# Side-chain substitutions in a nanobody against a HicA toxin

The target is a *Streptomyces* HicA family toxin from a type II toxin-antitoxin system.

Target sequence: MATKKDLNQLKKKAEQQGFRFIESKSSHYKVFLVVTEATATQEEVLTFVCTMPSTPSEYRGLKNAKADLKRFGFVFETERKGKPKPQRSN

Starting nanobody, numbered sequentially along the chain: EVQLLESGGGEVQPGGSLRLSCAASGFTFSRYLMSWYRQAPGKQREWVSHIMAGGGAYYAESVKGRFTISRDNAKNTLYLQMSSLRAEDTAVYYCARIEPGGYKASFVWGQGTLVTVKP

All structures and outcomes here are computed predictions, untested by experiment.

## 1. R31Y+G101V

In the starting nanobody, the first parent, Arg31 of CDR1 touches target Thr36 and hydrogen-bonds to Gln42 and the Glu37 backbone. Gly101 of CDR3 pairs backbone to backbone with target Leu46 and Phe48. Predicted affinity decreases sharply. No reliable pose emerges, and the two effects cannot be separated.

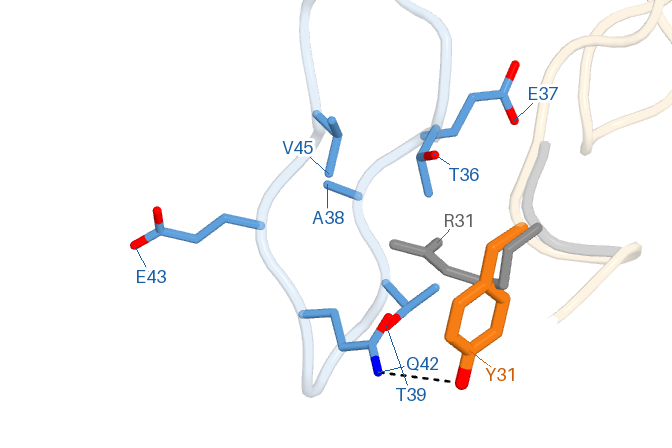
R31Y near target Thr36, Glu37 and Gln42, with the old side chain gray, the new one orange and target residues blue. In every panel, a dashed line is a polar contact in that particular model; a bond that most other predictions lack is treated as absent in the text.

## 2. A105M

Ala105 of CDR3 rests against target Phe72. The methionine variant comes out behind in the prediction. Its placement is uncertain, so crowding by the longer side chain is only a possibility.

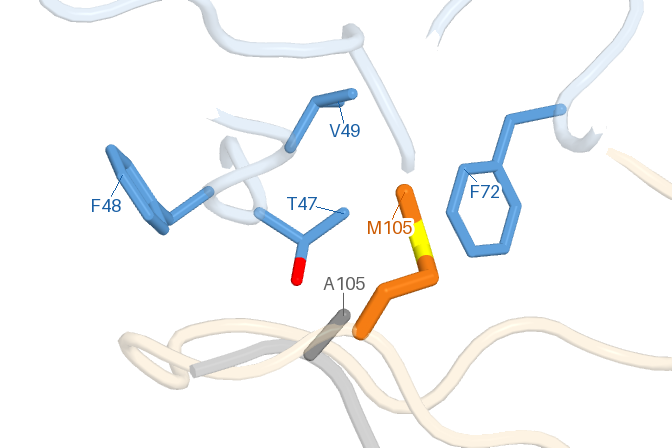
A105M near target Thr47, Phe48 and Phe72.

## 3. G54S

Gly54 of CDR2 hydrogen-bonds through its backbone to target Glu37. With serine, predicted affinity increases. The backbone bond persists and the hydroxyl adds a second bond to Glu37, which probably explains the gain. This variant becomes the parent.

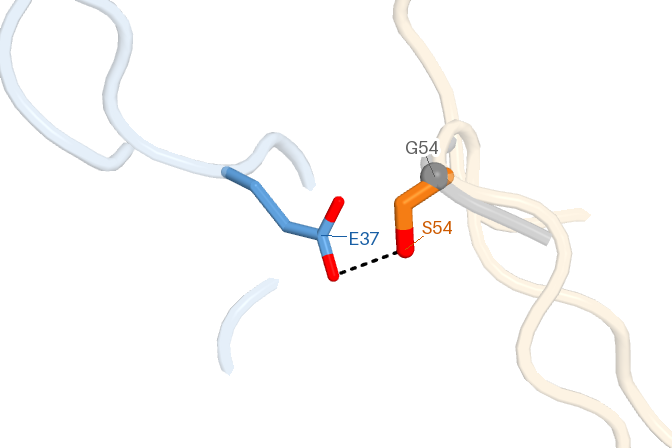
G54S beside target Glu37.

## 4. G102E+K104S

In CDR3, Gly102 grazes target Phe32 and Phe48, while Lys104 grazes only Phe48. The pair comes out ahead in the prediction. Both new residues remain peripheral, with Ser104 also brushing target Thr47, so the contacts do not explain the gain. Both substitutions are carried forward.

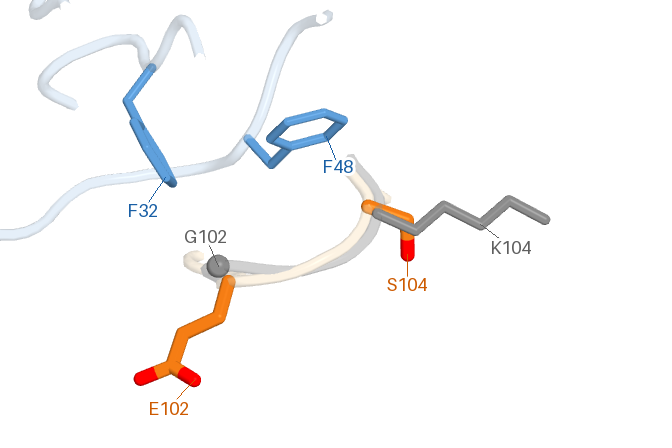
G102E+K104S near target Phe32 and Phe48.

## 5. G101L

The parent's Gly101 backbone hydrogen-bonds to target Leu46, Thr47 and Phe48. Predicted affinity decreases with leucine. The bond to Leu46 disappears, suggesting that glycine's conformational freedom helps the loop align with this strand.

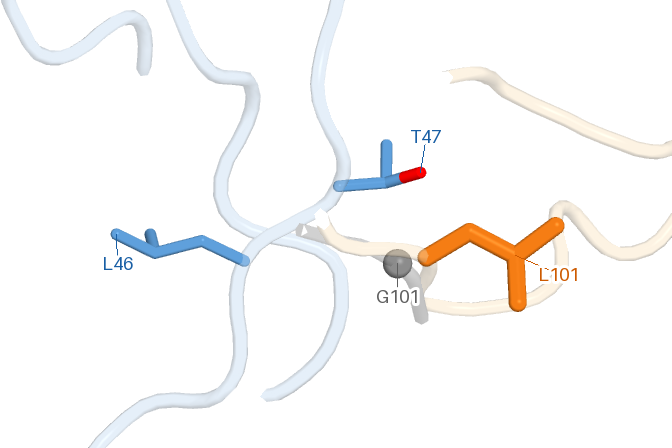
G101L beside target Leu46 and Thr47.

## 6. H50Q+P100S

His50 of CDR2 lies against target Gly73, and Pro100 of CDR3 against target Val35 and Val45. This variant falls behind the parent in the prediction. Both replacements make only glancing contact, and binder Ser54 loses its backbone bond to target Glu37. Looser packing at either site could be responsible.

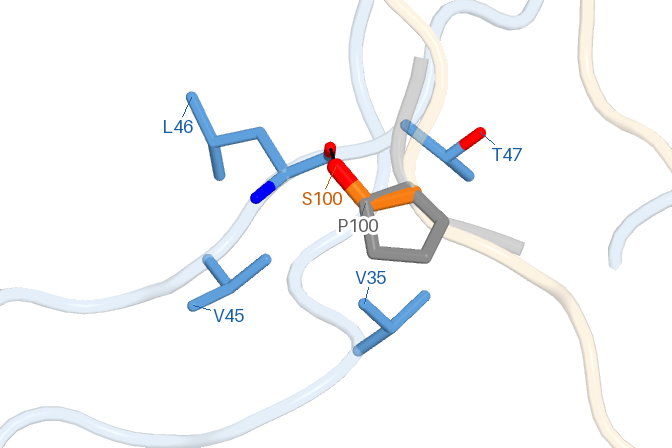
P100S near target Val35 and Val45.

## 7. S54Y

Binder Ser54 holds target Glu37 through both backbone and hydroxyl. Tyrosine brings a large decrease in predicted affinity. It leans on Glu37 and bonds to the target's Ala38 backbone, but both original bonds vanish. A small residue seems necessary to preserve their geometry.

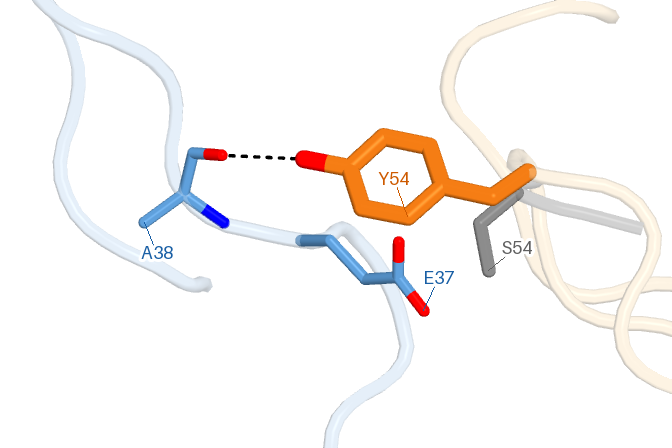
S54Y beside target Glu37 and Ala38.

## 8. P100D

Binder Pro100 contacts target Val35 and Val45. The aspartate variant comes out far behind in the prediction. Only the Val45 contact remains, although binder Arg31 gains packing against target Gln42. A carboxylate probably pays heavily for shedding water beside these nonpolar side chains.

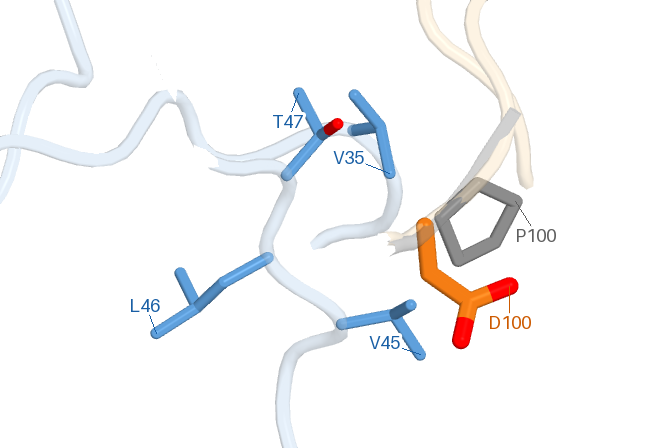
P100D near target Val35, Val45 and Thr47.

## 9. L33Y

Leu33 of CDR1 nestles against the target's Leu33 and Val35 and pairs with the Val35 backbone. Predicted affinity decreases steeply. Tyrosine keeps these contacts and adds a bond to the target's Phe72 backbone, so the contacts alone do not explain the loss. The larger, more polar ring may fit poorly.

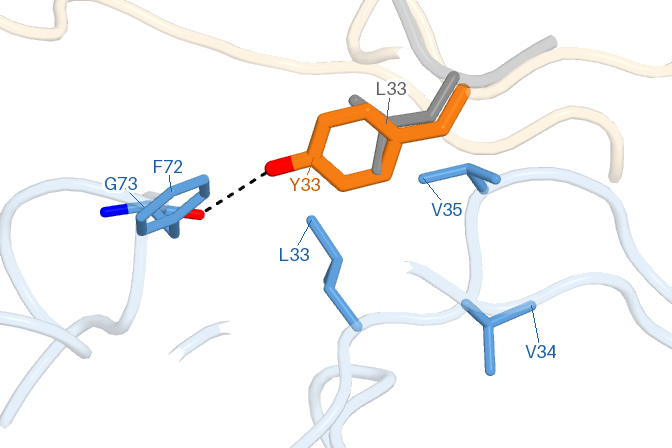
L33Y among target Leu33, Val35 and Phe72.

## 10. R31E+F107N

Binder Arg31 engages target Thr36, Glu37 and Gln42, while Phe107 of CDR3 meets target Phe72. In the prediction, the pair finishes far behind. No dependable pose is found. Repulsion near Glu37 and lost aromatic packing are both plausible causes.

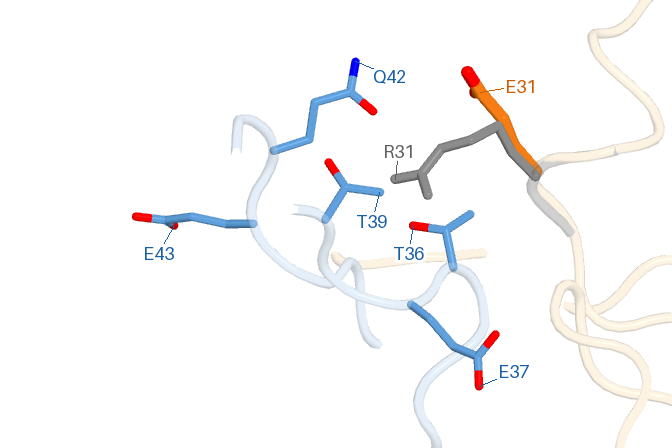
R31E, overlaid on the parent's pose, near target Thr36, Glu37 and Gln42.

## 11. F107G

Binder Phe107, the aromatic partner of target Phe72, now changes alone. Predicted affinity decreases greatly. Glycine makes no persistent target contact, which suggests that packing between the rings is an important support.

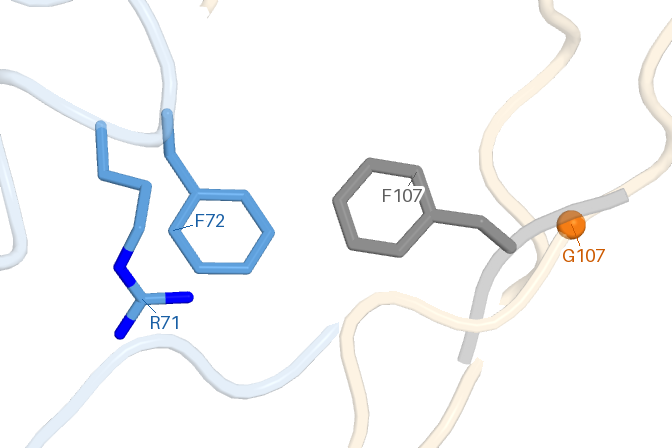
F107G near target Arg71 and Phe72.

## 12. M52R

Met52 of CDR2 lies against target Glu37. Arginine comes out ahead in the prediction. It retains that contact and hydrogen-bonds to the backbones of target Gln17 and Val34. The gain likely comes from its guanidinium group, which offers donors that methionine lacks. M52R joins the parent.

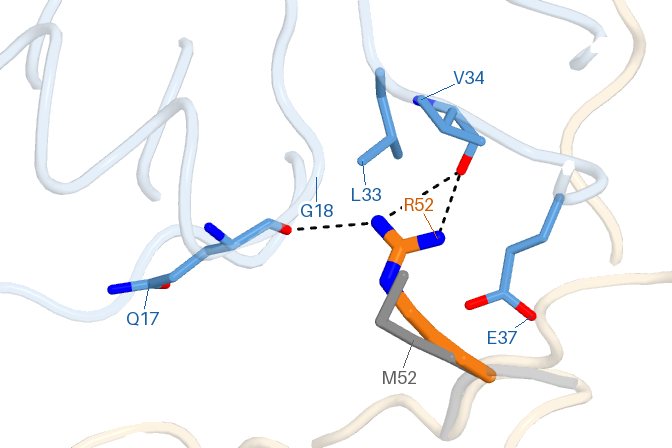
M52R among target Gln17, Val34 and Glu37.

## 13. L33N

Binder Leu33 makes hydrophobic contact with target Leu33 and Val35. With asparagine, predicted affinity decreases. It keeps the Val35 contacts and bonds to the target's Val34 backbone, but no longer packs against target Leu33. Binder Arg52 trades its backbone partners for target Gln16, binder Tyr58 loses target Val75, and binder Pro100 regains Val35. As with tyrosine, an added hydrogen bond seems not to replace leucine's nonpolar fit.

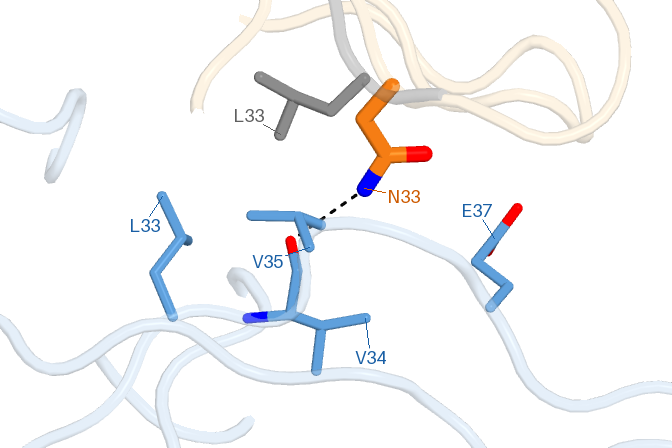
L33N beside target Leu33, Val34 and Val35.

## 14. Y103I

Tyr103 of CDR3 only skims target Phe48. Predicted affinity is essentially unchanged. Isoleucine is equally marginal, consistent with a position at the interface's edge, and the parent is retained.

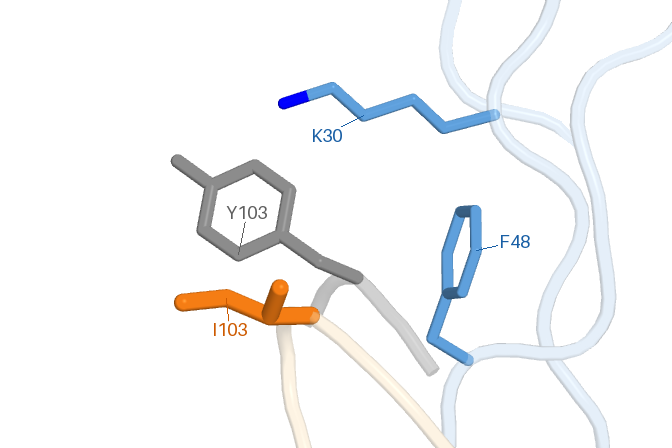
Y103I near target Lys30 and Phe48.

## 15. Y32L+Y103F

Tyr32 of CDR1 rests on target Thr36, and binder Tyr103 brushes target Phe48. The variant comes out about level in the prediction and is not adopted. Leu32 and Phe103 touch the target only lightly, while binder Leu33 and Tyr58 lose packing against target Leu33 and Val75, respectively. These losses appear tolerable here, so they may not by themselves explain the L33N result.

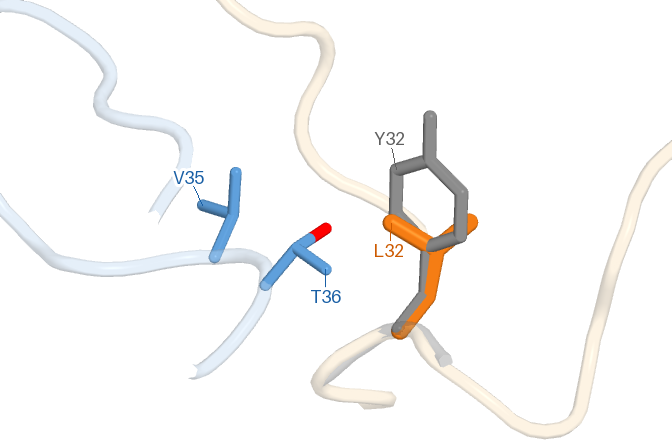
Y32L beside target Val35 and Thr36.

## 16. I98W+G101M

Ile98 of CDR3 sits among target Val35, Thr47 and Phe72, and binder Gly101 bonds to the target strand from Leu46 to Phe48. A large decrease in predicted affinity follows. Tryptophan keeps the packing and also reaches target Leu33, but Met101 retains only the Phe48 bond. Bulk at either position may pry the loop from the strand.

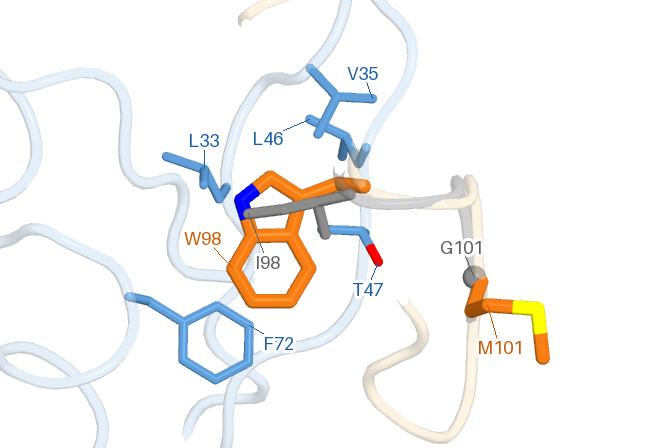
I98W+G101M near target Val35, Leu46, Thr47 and Phe72.

## 17. R52E+Y58I

Binder Arg52 bonds to target Gln17 and Val34 and lies against Glu37, while Tyr58 of CDR2 contacts target Gln17 and Val75. The prediction puts this pair far behind. Ile58 keeps both contacts, whereas Glu52 loses the backbone bonds and sits near the like-charged Glu37, though it forms a salt bridge with target Arg88. Binder Leu33 also loses some packing, and Ser54 its backbone bond. Repulsion is a likely contributor, but neither substitution is tested alone.

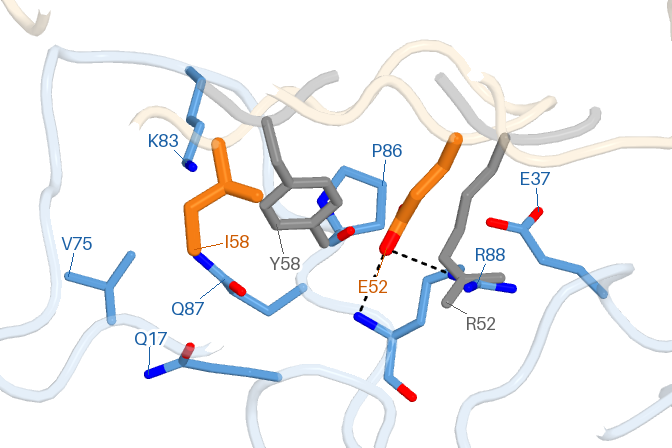
R52E+Y58I near target Gln17, Glu37, Val75 and Arg88.

## 18. Y103F

Binder Tyr103, in slight contact with target Phe48, loses its hydroxyl. Predicted affinity holds about steady, and the parent stays. Phenylalanine makes the same faint contact, so the hydroxyl appears dispensable.

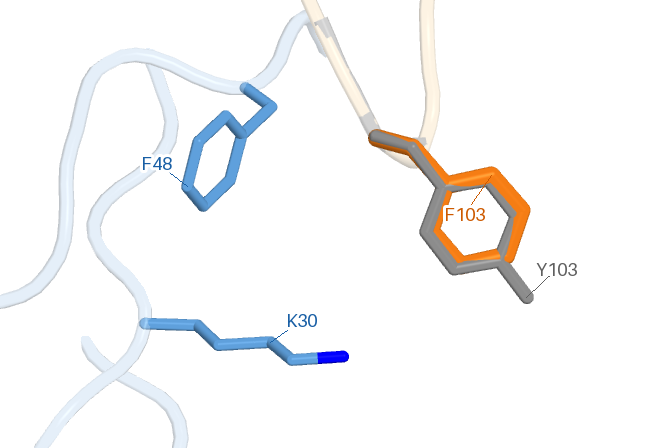
Y103F near target Lys30 and Phe48.

## The resulting design and the target's preferences

The best design carries M52R+G54S+G102E+K104S and comes out far ahead of the start in the prediction, with a confidently modelled interface.

Final sequence: EVQLLESGGGEVQPGGSLRLSCAASGFTFSRYLMSWYRQAPGKQREWVSHIRASGGAYYAESVKGRFTISRDNAKNTLYLQMSSLRAEDTAVYYCARIEPGEYSASFVWGQGTLVTVKP

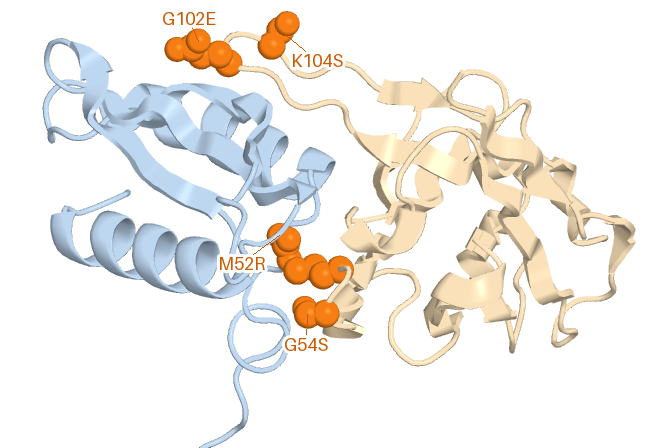
The final complex, with the target pale blue, the binder pale orange and the side chains of M52R+G54S+G102E+K104S as orange spheres.

The predictions favor closely fitted nonpolar side chains over target Leu33, Val35, Val45 and Phe72. On the binder, that means leucine at 33, proline at 100, a small alanine at 105 and an aromatic ring at 107, with Ile98 sharing the same patch. Glycine at 101 is preferred for backbone pairing along target Leu46 to Phe48.

Around target Glu37, they favor hydrogen-bond donors of suitable length: a long arginine at binder position 52 and a small serine at 54. Binder Arg31 also bonds here, although it is never changed alone. Glu102 and Ser104 are favored as a pair for unclear reasons, and position 103 tolerates isoleucine or phenylalanine.

The predictions disfavor added bulk at binder positions 33, 101 and 105, a large ring at 54, and removal of the ring at 107. They also argue against polar replacements on the hydrophobic patch and, less certainly, acidic side chains near target Glu37.